Student: The target is an N-acetyltransferase from Bacteria: MIQFVMELENKRVVAYDHQKVIGEVTFSPSPTLWIADHTEVDPSYKGQRIGNQMVQKLVEEARKEGVKILPLCPFAAAEFKKNPSYGDVLK

The starting antibody Fv, numbered sequentially along each chain, is: VH: QVQLQQSGADLVRPGASVKLSCTASGFTVTTTYLHWVKQRPEQGLEWIGRIIHLVNLTKYAPKFQDKATLTADTSSNTAYLQLSSLTSEDTAVYYCGRGHQLDSWGQGTTLTVSS VL: DIVMTQSQKLMSTSVGDRVSITCKASQIIIHKVAWYQQKPGQSPKPLIYLASYRHTGVPDRFTGSGSGTDFTLTINNVQSDDLADYFCLQYFELPYTFGAGTKLELK

Predicted complex (target, then binder):
């Protein structure tokens, strides 16, 4: 089972397959804004919606913290465009 | 296809200001991190700062806070580095770079500050 | 600021050799390291990002490894075209910082 974890101290949402890191979405945090600036997924996990779920986790965490997201990286930008429900945290 | 084209070499006098340019093709310069890096033979590569023009956010290395000003222009797809109060220490090659990990670099602009 | 230390300024090698260039961070940066190749009169060329991922078009003989604080760029089967300066970059936090570089030369 793949787990999606906010690691605020490491400025990323990370995907784990057990103990193996298989993806991350990194962000540059500030008190009111998180800039999502890189998305990477292990190529052997392509087609399993890992990136989509990492962005979803980032959105959930931003809601909890009351911050907005600037989806700077192309993958995150596309996810926000495809998911109007993320608009409450879109900068 | 991604390219960053920088302005040509410049020779300026101490105390002047200069504005270096970096024009993008294959992407929109104002919606990405756009960085500037200084290179001198004895001091290596030094990160000056970065800009995200879309949200008017710039960040500078502390040593460049009072030396450098980063701007960008959407209509010309061009980023700028302005250097003020030039001294011989500003003689260097200046690069622009794109993205979170500087995955594309311009060809560099040689700036010479000389009396 | 995070200091990136490349302890070897100059390394001499021969075509066909295996060379390892090291870079040490002054604090944990996970794997937010990039490596660049630079030849005289040219801009830096991206080789490696996230400590171990090759950029498109970079030959397989270039490999990156390490995490945390200790990072290595390994060049297997060195070619004459690989003679250049090599720099590490940390991009974990601002300001971004580069190593001082390692020049690889033919012996």
């Amino acid at each position: 089972m793949i787990q999606f974890v906010m690691e605020l101290e490491n400025k990323r949402v990370v995907a784990y397959d057990h103990q193996k890191v298989i993806g991350e979405v990194t962000f540059s945090p500030s008190p009111t804004l998180w800039i999502a600036d890189h998305t990477e997924v292990d190529p052997s996990y392509k087609g399993q919606r890992i990136g989509n779920q990492m962005v979803q986790k980032l959105v959930e965490e931003a809601r909890k913290e009351g911050v907005k997201i600037l989806p700077l990286c192309p993958f995150a930008a596309a996810e926000f465009k495809k998911n109007p429900s993320y608009g409450d945290v879109l900068k | 296809q991604v390219q960053l084209q920088q302005s040509g070499a410049d020779l300026v006098r101490p105390g002047a200001s200069v504005k270096l340019s970096c024009t993008a093709s294959g992407f929109t310069v104002t919606t990405t991190y756009l960085h500037w890096v200084k290179q001198r033979p004895e001091q290596g590569l030094e990160w000056i700062g970065r800009i995200i023009h879309l949200v008017n956010l710039t960040k500078y290395a502390p040593k460049f806070q009072d030396k450098a000003t980063l701007t960008a222009d959407t209509s010309s797809n061009t980023a700028y580095l302005q250097l003020s109060s030039l001294t011989s220490e500003d003689t260097a090659v200046y690069y622009c770079g794109r993205g979170h990990q500087l995955d594309s670099w311009g060809q560099g602009t040689t700036l010479t500050v000389s009396s | 600021d995070i200091v990136m230390t490349q302890s070897q300024k100059l390394m001499s090698t021969s075509v066909g050799d295996r060379v390892s260039i090291t870079c040490k961070a002054s604090q944990i940066i996970i794997h937010k390291v990039a490596w660049y190749q630079q030849k005289p009169g040219q801009s830096p060329k991206p080789l490696i990002y996230l400590a171990s991922y090759r950029h498109t078009g970079v030959p397989d003989r270039f490999t990156g490894s390490g995490s945390g604080t200790d990072f290595t760029l390994t060049i297997n089967n060195v070619q004459s075209d690989d003679l250049a300066d090599y720099f590490c970059l940390q991009y974990f936090e601002l300001p971004y910082t580069f190593g001082a570089g390692t020049k690889l030369e033919l012996k």

Tutor: Every structure and binding outcome here is a computed prediction, not a measurement.

Student: VL Y53 in CDR-L2 grazes the target's E40 and D42. Is Y to W at position 53 expected to increase affinity?

Tutor: No, a large decrease is expected. W53 lies against target E40, V41 and D42, but VL F92 loses its packing with target K11. The bigger ring may nudge the binder out of place.

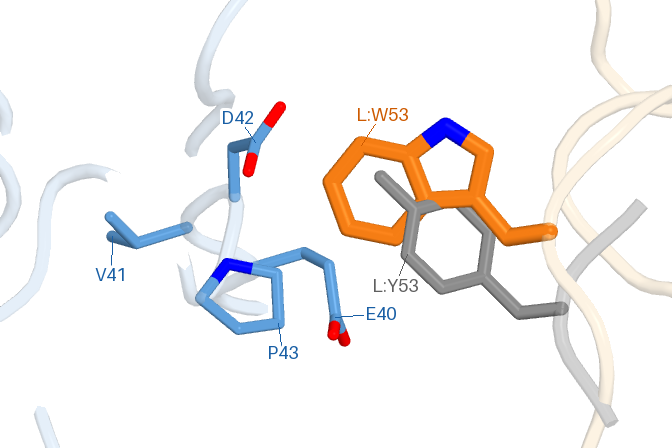
VL Y to W at position 53 beside target E40, V41, D42 and P43, with the old side chain gray, the new one orange and target residues blue. Dashes in these pictures mark polar contacts in a single prediction; a bond that most other predictions lack is treated as absent in the text.

Student: VH T31 brushes target L72, and VL L50 rests against target E40. True or false: T to I at VH position 31, with L to K at VL position 50, weakens binding.

Tutor: True, it is predicted to weaken. I31 still only brushes L72. K50 forms salt bridges with target E24 and E40, and further polar contacts appear, but VH H100 leaves target H38. Burying charges may cost more than pairing them returns, though either swap could be responsible.

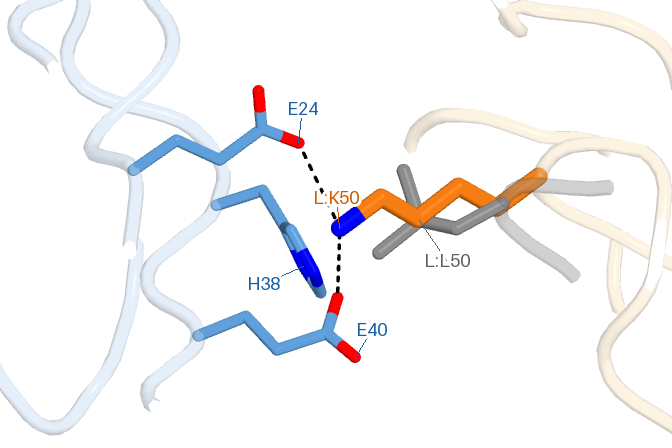
VL L to K at position 50, with target E24, H38 and E40.

Student: VL K32 in CDR-L1 forms a salt bridge with target E24, close to the like charge of target R12. Is K to N at position 32 a gain-of-affinity swap?

Tutor: No, predicted affinity falls sharply, and the binder has no reliable placement. Short, neutral asparagine probably lacks the reach and charge this spot favors.

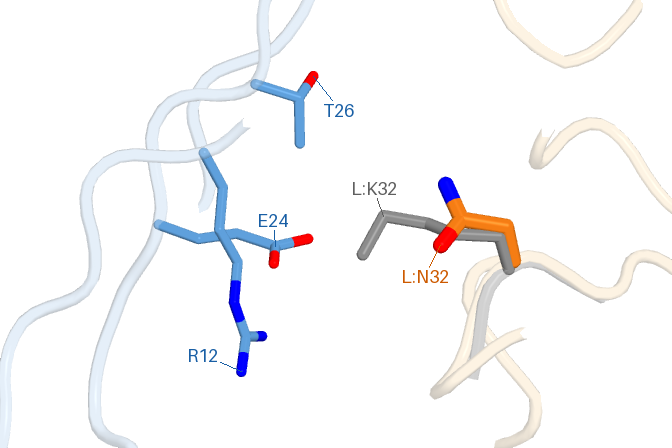
VL K to N at position 32, overlaid on the earlier pose, with target R12, E24 and T26.

Student: VH Q101 in CDR-H3 hardly reaches target H38. Is Q to M at position 101 expected to increase affinity?

Tutor: Yes, an increase is expected, making this the best design so far. M101 settles against H38, probably because a flexible, nonpolar side chain covers the ring better than an amide does.

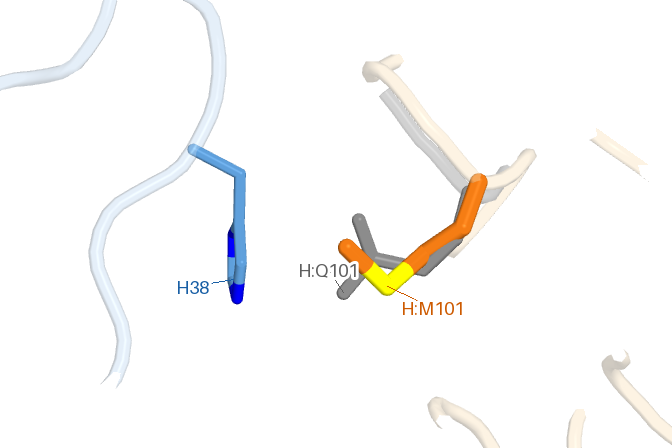
VH Q to M at position 101, with target H38.

Student: Keeping M101, VH I52 in CDR-H2 nestles against target L70 and L72. True or false: I to S at position 52 makes a weaker binder.

Tutor: True, it is predicted to be much weaker, with no dependable pose. Small, polar serine presumably leaves this hydrophobic patch uncovered.

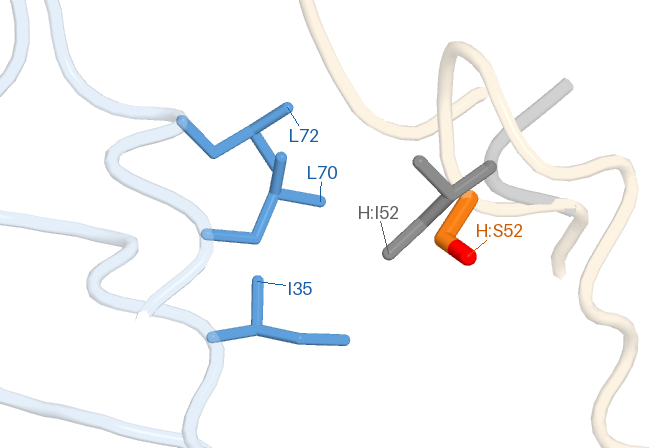
VH I to S at position 52, overlaid on the earlier pose, with target I35, L70 and L72.

Student: VL H31 skims target R12 and E24, while VL K32 pairs with E24. Do H to T at position 31 and K to R at position 32 bring a gain in affinity?

Tutor: Yes, predicted affinity improves, and both swaps join the best design so far. T31 makes no lasting contact. R32 keeps the salt bridge, still near R12, and adds a hydrogen bond to the target's N10 backbone and packing on its T26. VH Y33 also gains a hydrogen bond to target S28. Arginine's broad tip plausibly helps, but the swaps' effects cannot be separated.

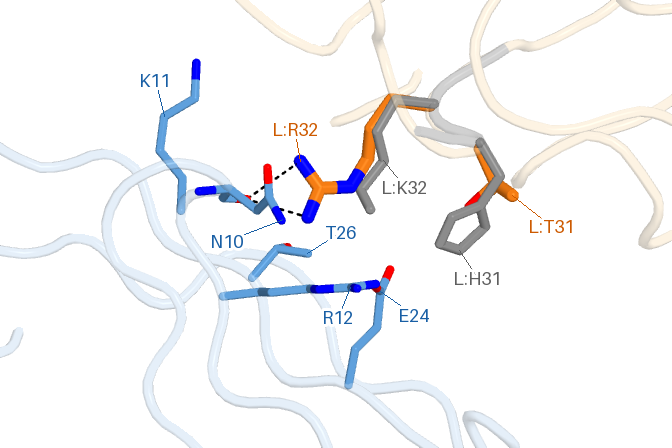
VL H to T at position 31 and K to R at position 32, with target N10, K11, R12, E24 and T26.

Student: VH L57 in CDR-H2 lightly touches target I35. Is L to R at position 57 expected to increase affinity?

Tutor: No, a large decrease is expected, although R57 hydrogen-bonds to target S30. The contacts don't explain the drop; perhaps a charge fits poorly beside the hydrophobic patch.

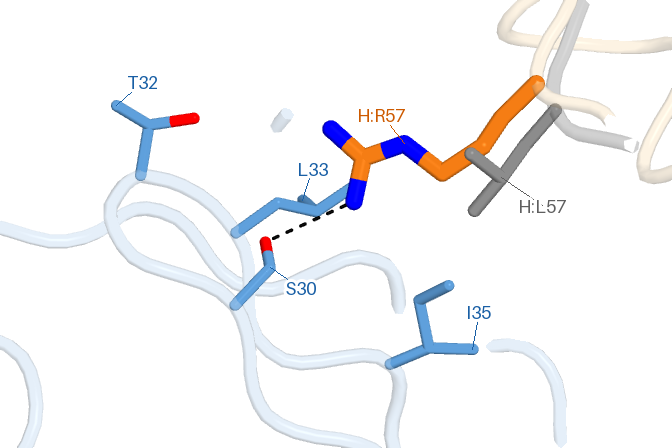
VH L to R at position 57, with target S30, T32, L33 and I35.

Student: VH Y33 hydrogen-bonds to target S28 and D37 and leans on D37 and L72, while VH M101 covers target H38. True or false: Y to F at position 33, with M to T at position 101, weakens binding.

Tutor: True, the predicted loss is large. F33 keeps the packing but has no hydroxyl for the hydrogen bonds, T101 has no steady contact, and VL R32 loses its bridge to E24. Either swap, or both, could account for the drop.

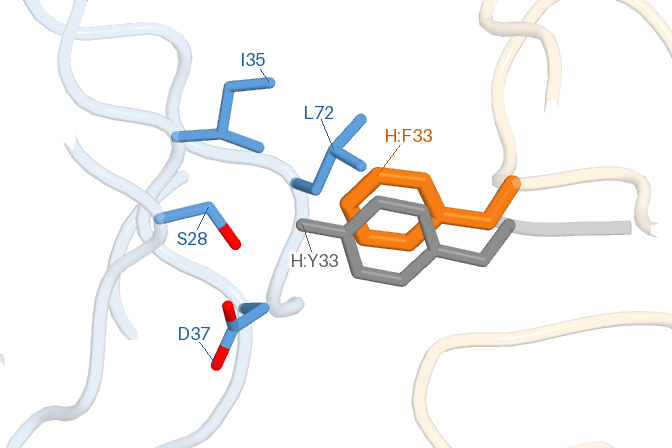
VH Y to F at position 33, with target S28, I35, D37 and L72.

Student: VH T31 grazes target L72, and VL Y53 now lies against target E40. Do T to F at VH position 31 and Y to N at VL position 53 give an affinity gain?

Tutor: No, predicted affinity is about the same, so neither is kept. F31 still only grazes L72, N53 hydrogen-bonds to E40, and VL E93 gains a salt bridge with target K11. The new polar contacts may just replace the lost ring packing.

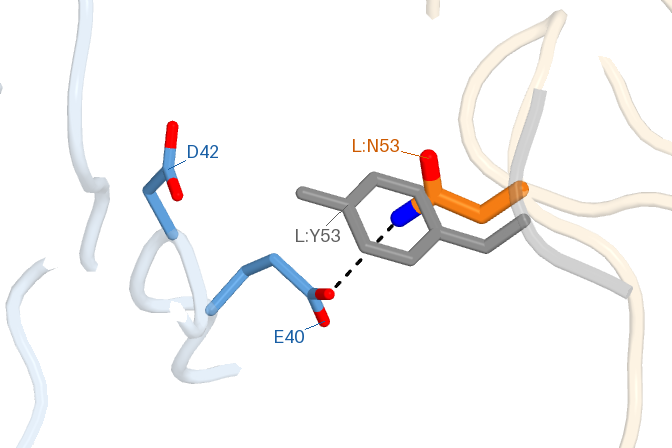
VL Y to N at position 53, with target E40 and D42.

Student: VL R32 engages the target's N10 backbone, E24 and T26. Is R to H at position 32 expected to increase affinity?

Tutor: No, a steep decrease is expected, and the pose becomes uncertain. Histidine is shorter and mostly neutral, so it probably falls short as asparagine does.

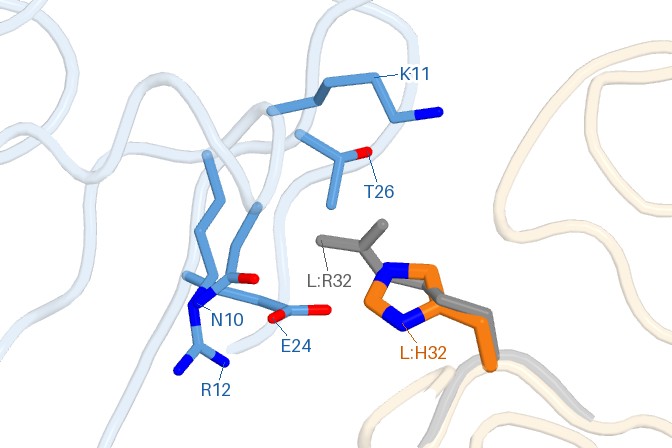
VL R to H at position 32, overlaid on the earlier pose, with target N10, K11, R12, E24 and T26.

Student: VH Y33 contacts target S28, D37 and L72, and framework residue VL Y49 rests on target E40. True or false: Y to Q at VH position 33, with Y to R at VL position 49, weakens binding.

Tutor: False, predicted binding barely shifts, and the best design so far stands. Q33 keeps only the hydrogen bond to D37, and R49 forms a salt bridge with E40. VL L50 gains packing on target E24 and H38, while VH I52 loses target I35. Gains and losses may cancel.

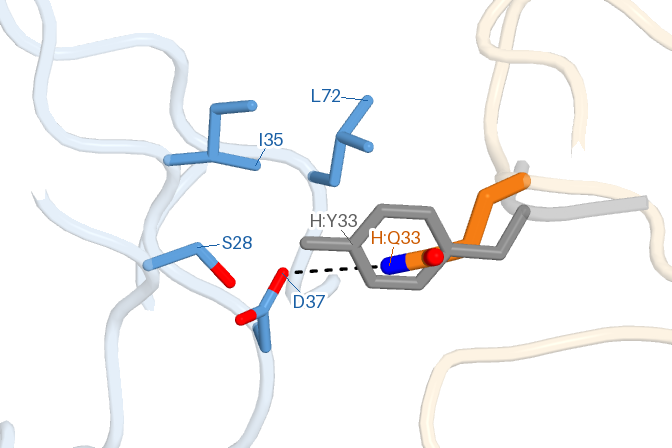
VH Y to Q at position 33, with target S28, I35, D37 and L72.

Student: Back to VL Y53, lying against target E40. Is Y to N at position 53, on its own, a gain-of-affinity swap?

Tutor: No, predicted affinity is essentially unchanged, so Y53 stays. N53 again hydrogen-bonds to E40, apparently an even trade for the ring.

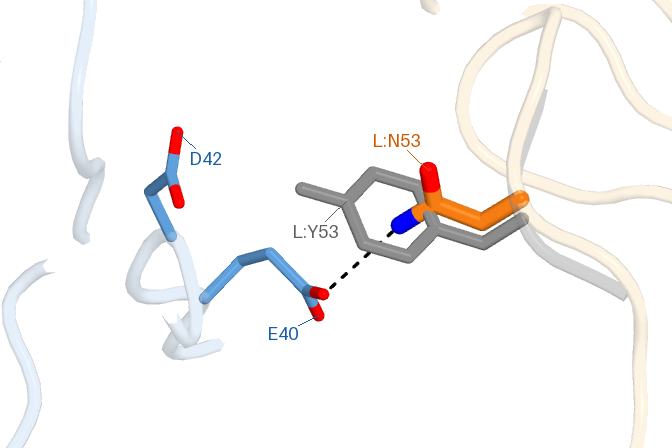
VL Y to N at position 53, with target E40 and D42.

Student: VH H100 in CDR-H3 sits against target D37. Is H to S at position 100 expected to increase affinity?

Tutor: Yes, an increase is expected, and this variant becomes the best design so far. S100 still touches D37, and VL L50 gains packing on target E24. Yet VH Y33 loses its bond to S28, and VL R32 moves off both R12 and its E24 salt bridge. A smaller residue may relieve crowding, though the contacts leave the reason unclear.

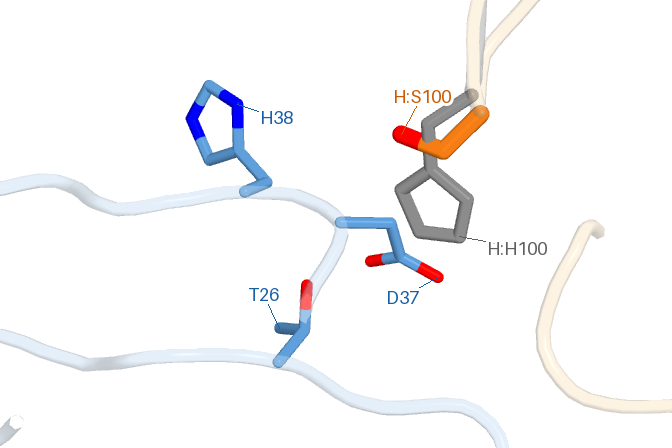
VH H to S at position 100, with target T26, D37 and H38.

Student: With S100 in place, VH L102 has no regular contact with the target. True or false: L to I at position 102 makes a weaker binder.

Tutor: False, predicted binding hardly moves, and L102 stays. I102 makes no steady contact either, which probably explains the indifference.

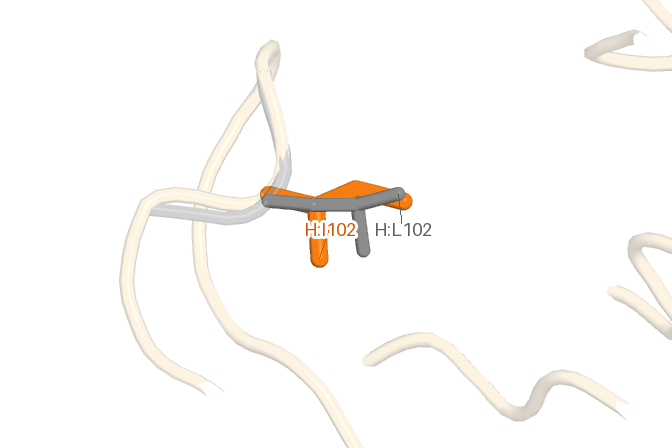
VH L to I at position 102, with no target residue near enough to draw.

Student: VL T31 skims target R12 and E24, while VL R32 bonds to the target's backbone at N10 and K11 and lies on T26. Do T to E at position 31 and R to D at position 32 bring a gain in affinity?

Tutor: No, predicted affinity drops greatly, with no trustworthy pose. The two acids may repel E24, and aspartate cannot donate arginine's hydrogen bonds, though neither swap is isolated.

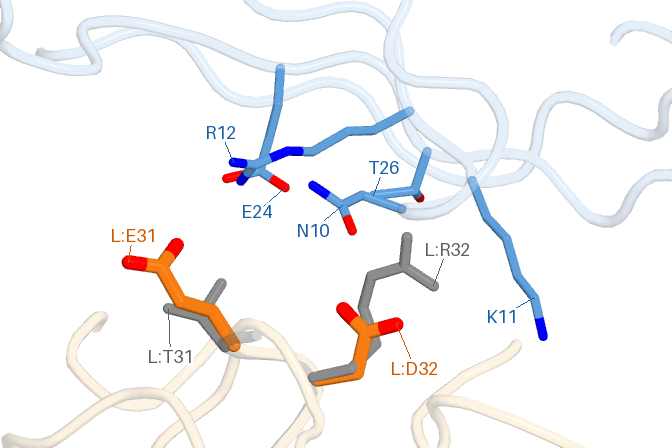
VL T to E at position 31 and R to D at position 32, overlaid on the earlier pose, with target N10, K11, R12, E24 and T26.

Student: Which design is best overall?

Tutor: The one with VH S100 and M101 and VL T31 and R32. It has a confidently modelled interface and is predicted to bind far better than the start: VH: QVQLQQSGADLVRPGASVKLSCTASGFTVTTTYLHWVKQRPEQGLEWIGRIIHLVNLTKYAPKFQDKATLTADTSSNTAYLQLSSLTSEDTAVYYCGRGSMLDSWGQGTTLTVSS VL: DIVMTQSQKLMSTSVGDRVSITCKASQIIITRVAWYQQKPGQSPKPLIYLASYRHTGVPDRFTGSGSGTDFTLTINNVQSDDLADYFCLQYFELPYTFGAGTKLELK

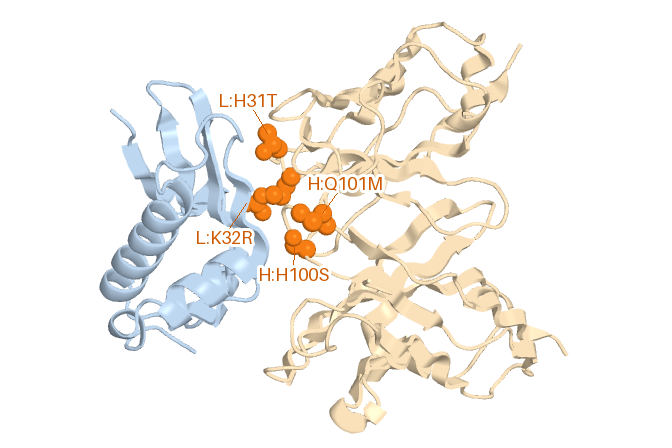
The final complex, target pale blue and binder pale orange, with side chains that differ from the start as orange spheres.

Student: What does this target want from a binder?

Tutor: The predictions favor a long, positive side chain at VL 32, with arginine reaching the target's N10 and K11 backbone and T26; its salt bridge to E24 appears dispensable. They favor hydrophobic VH I52 against target I35 and L72, small serine at VH 100 by D37, and methionine at VH 101 on H38. A hydrogen-bond donor at VH 33 seems to suit D37.

VL Y49, L50 and Y53 surround target E40, and asparagine serves about equally at 53. VH R50 on target S28, VH V55 on L70, and VL I30 and F92 around N10 and K11 complete the modelled interface, though they are never varied.

The predictions disfavor shorter neutral residues at VL 32, paired acids at VL 31 and 32, serine at VH 52, arginine at VH 57 and tryptophan at VL 53. An added salt bridge or hydrogen bond does not by itself promise a better predicted binder.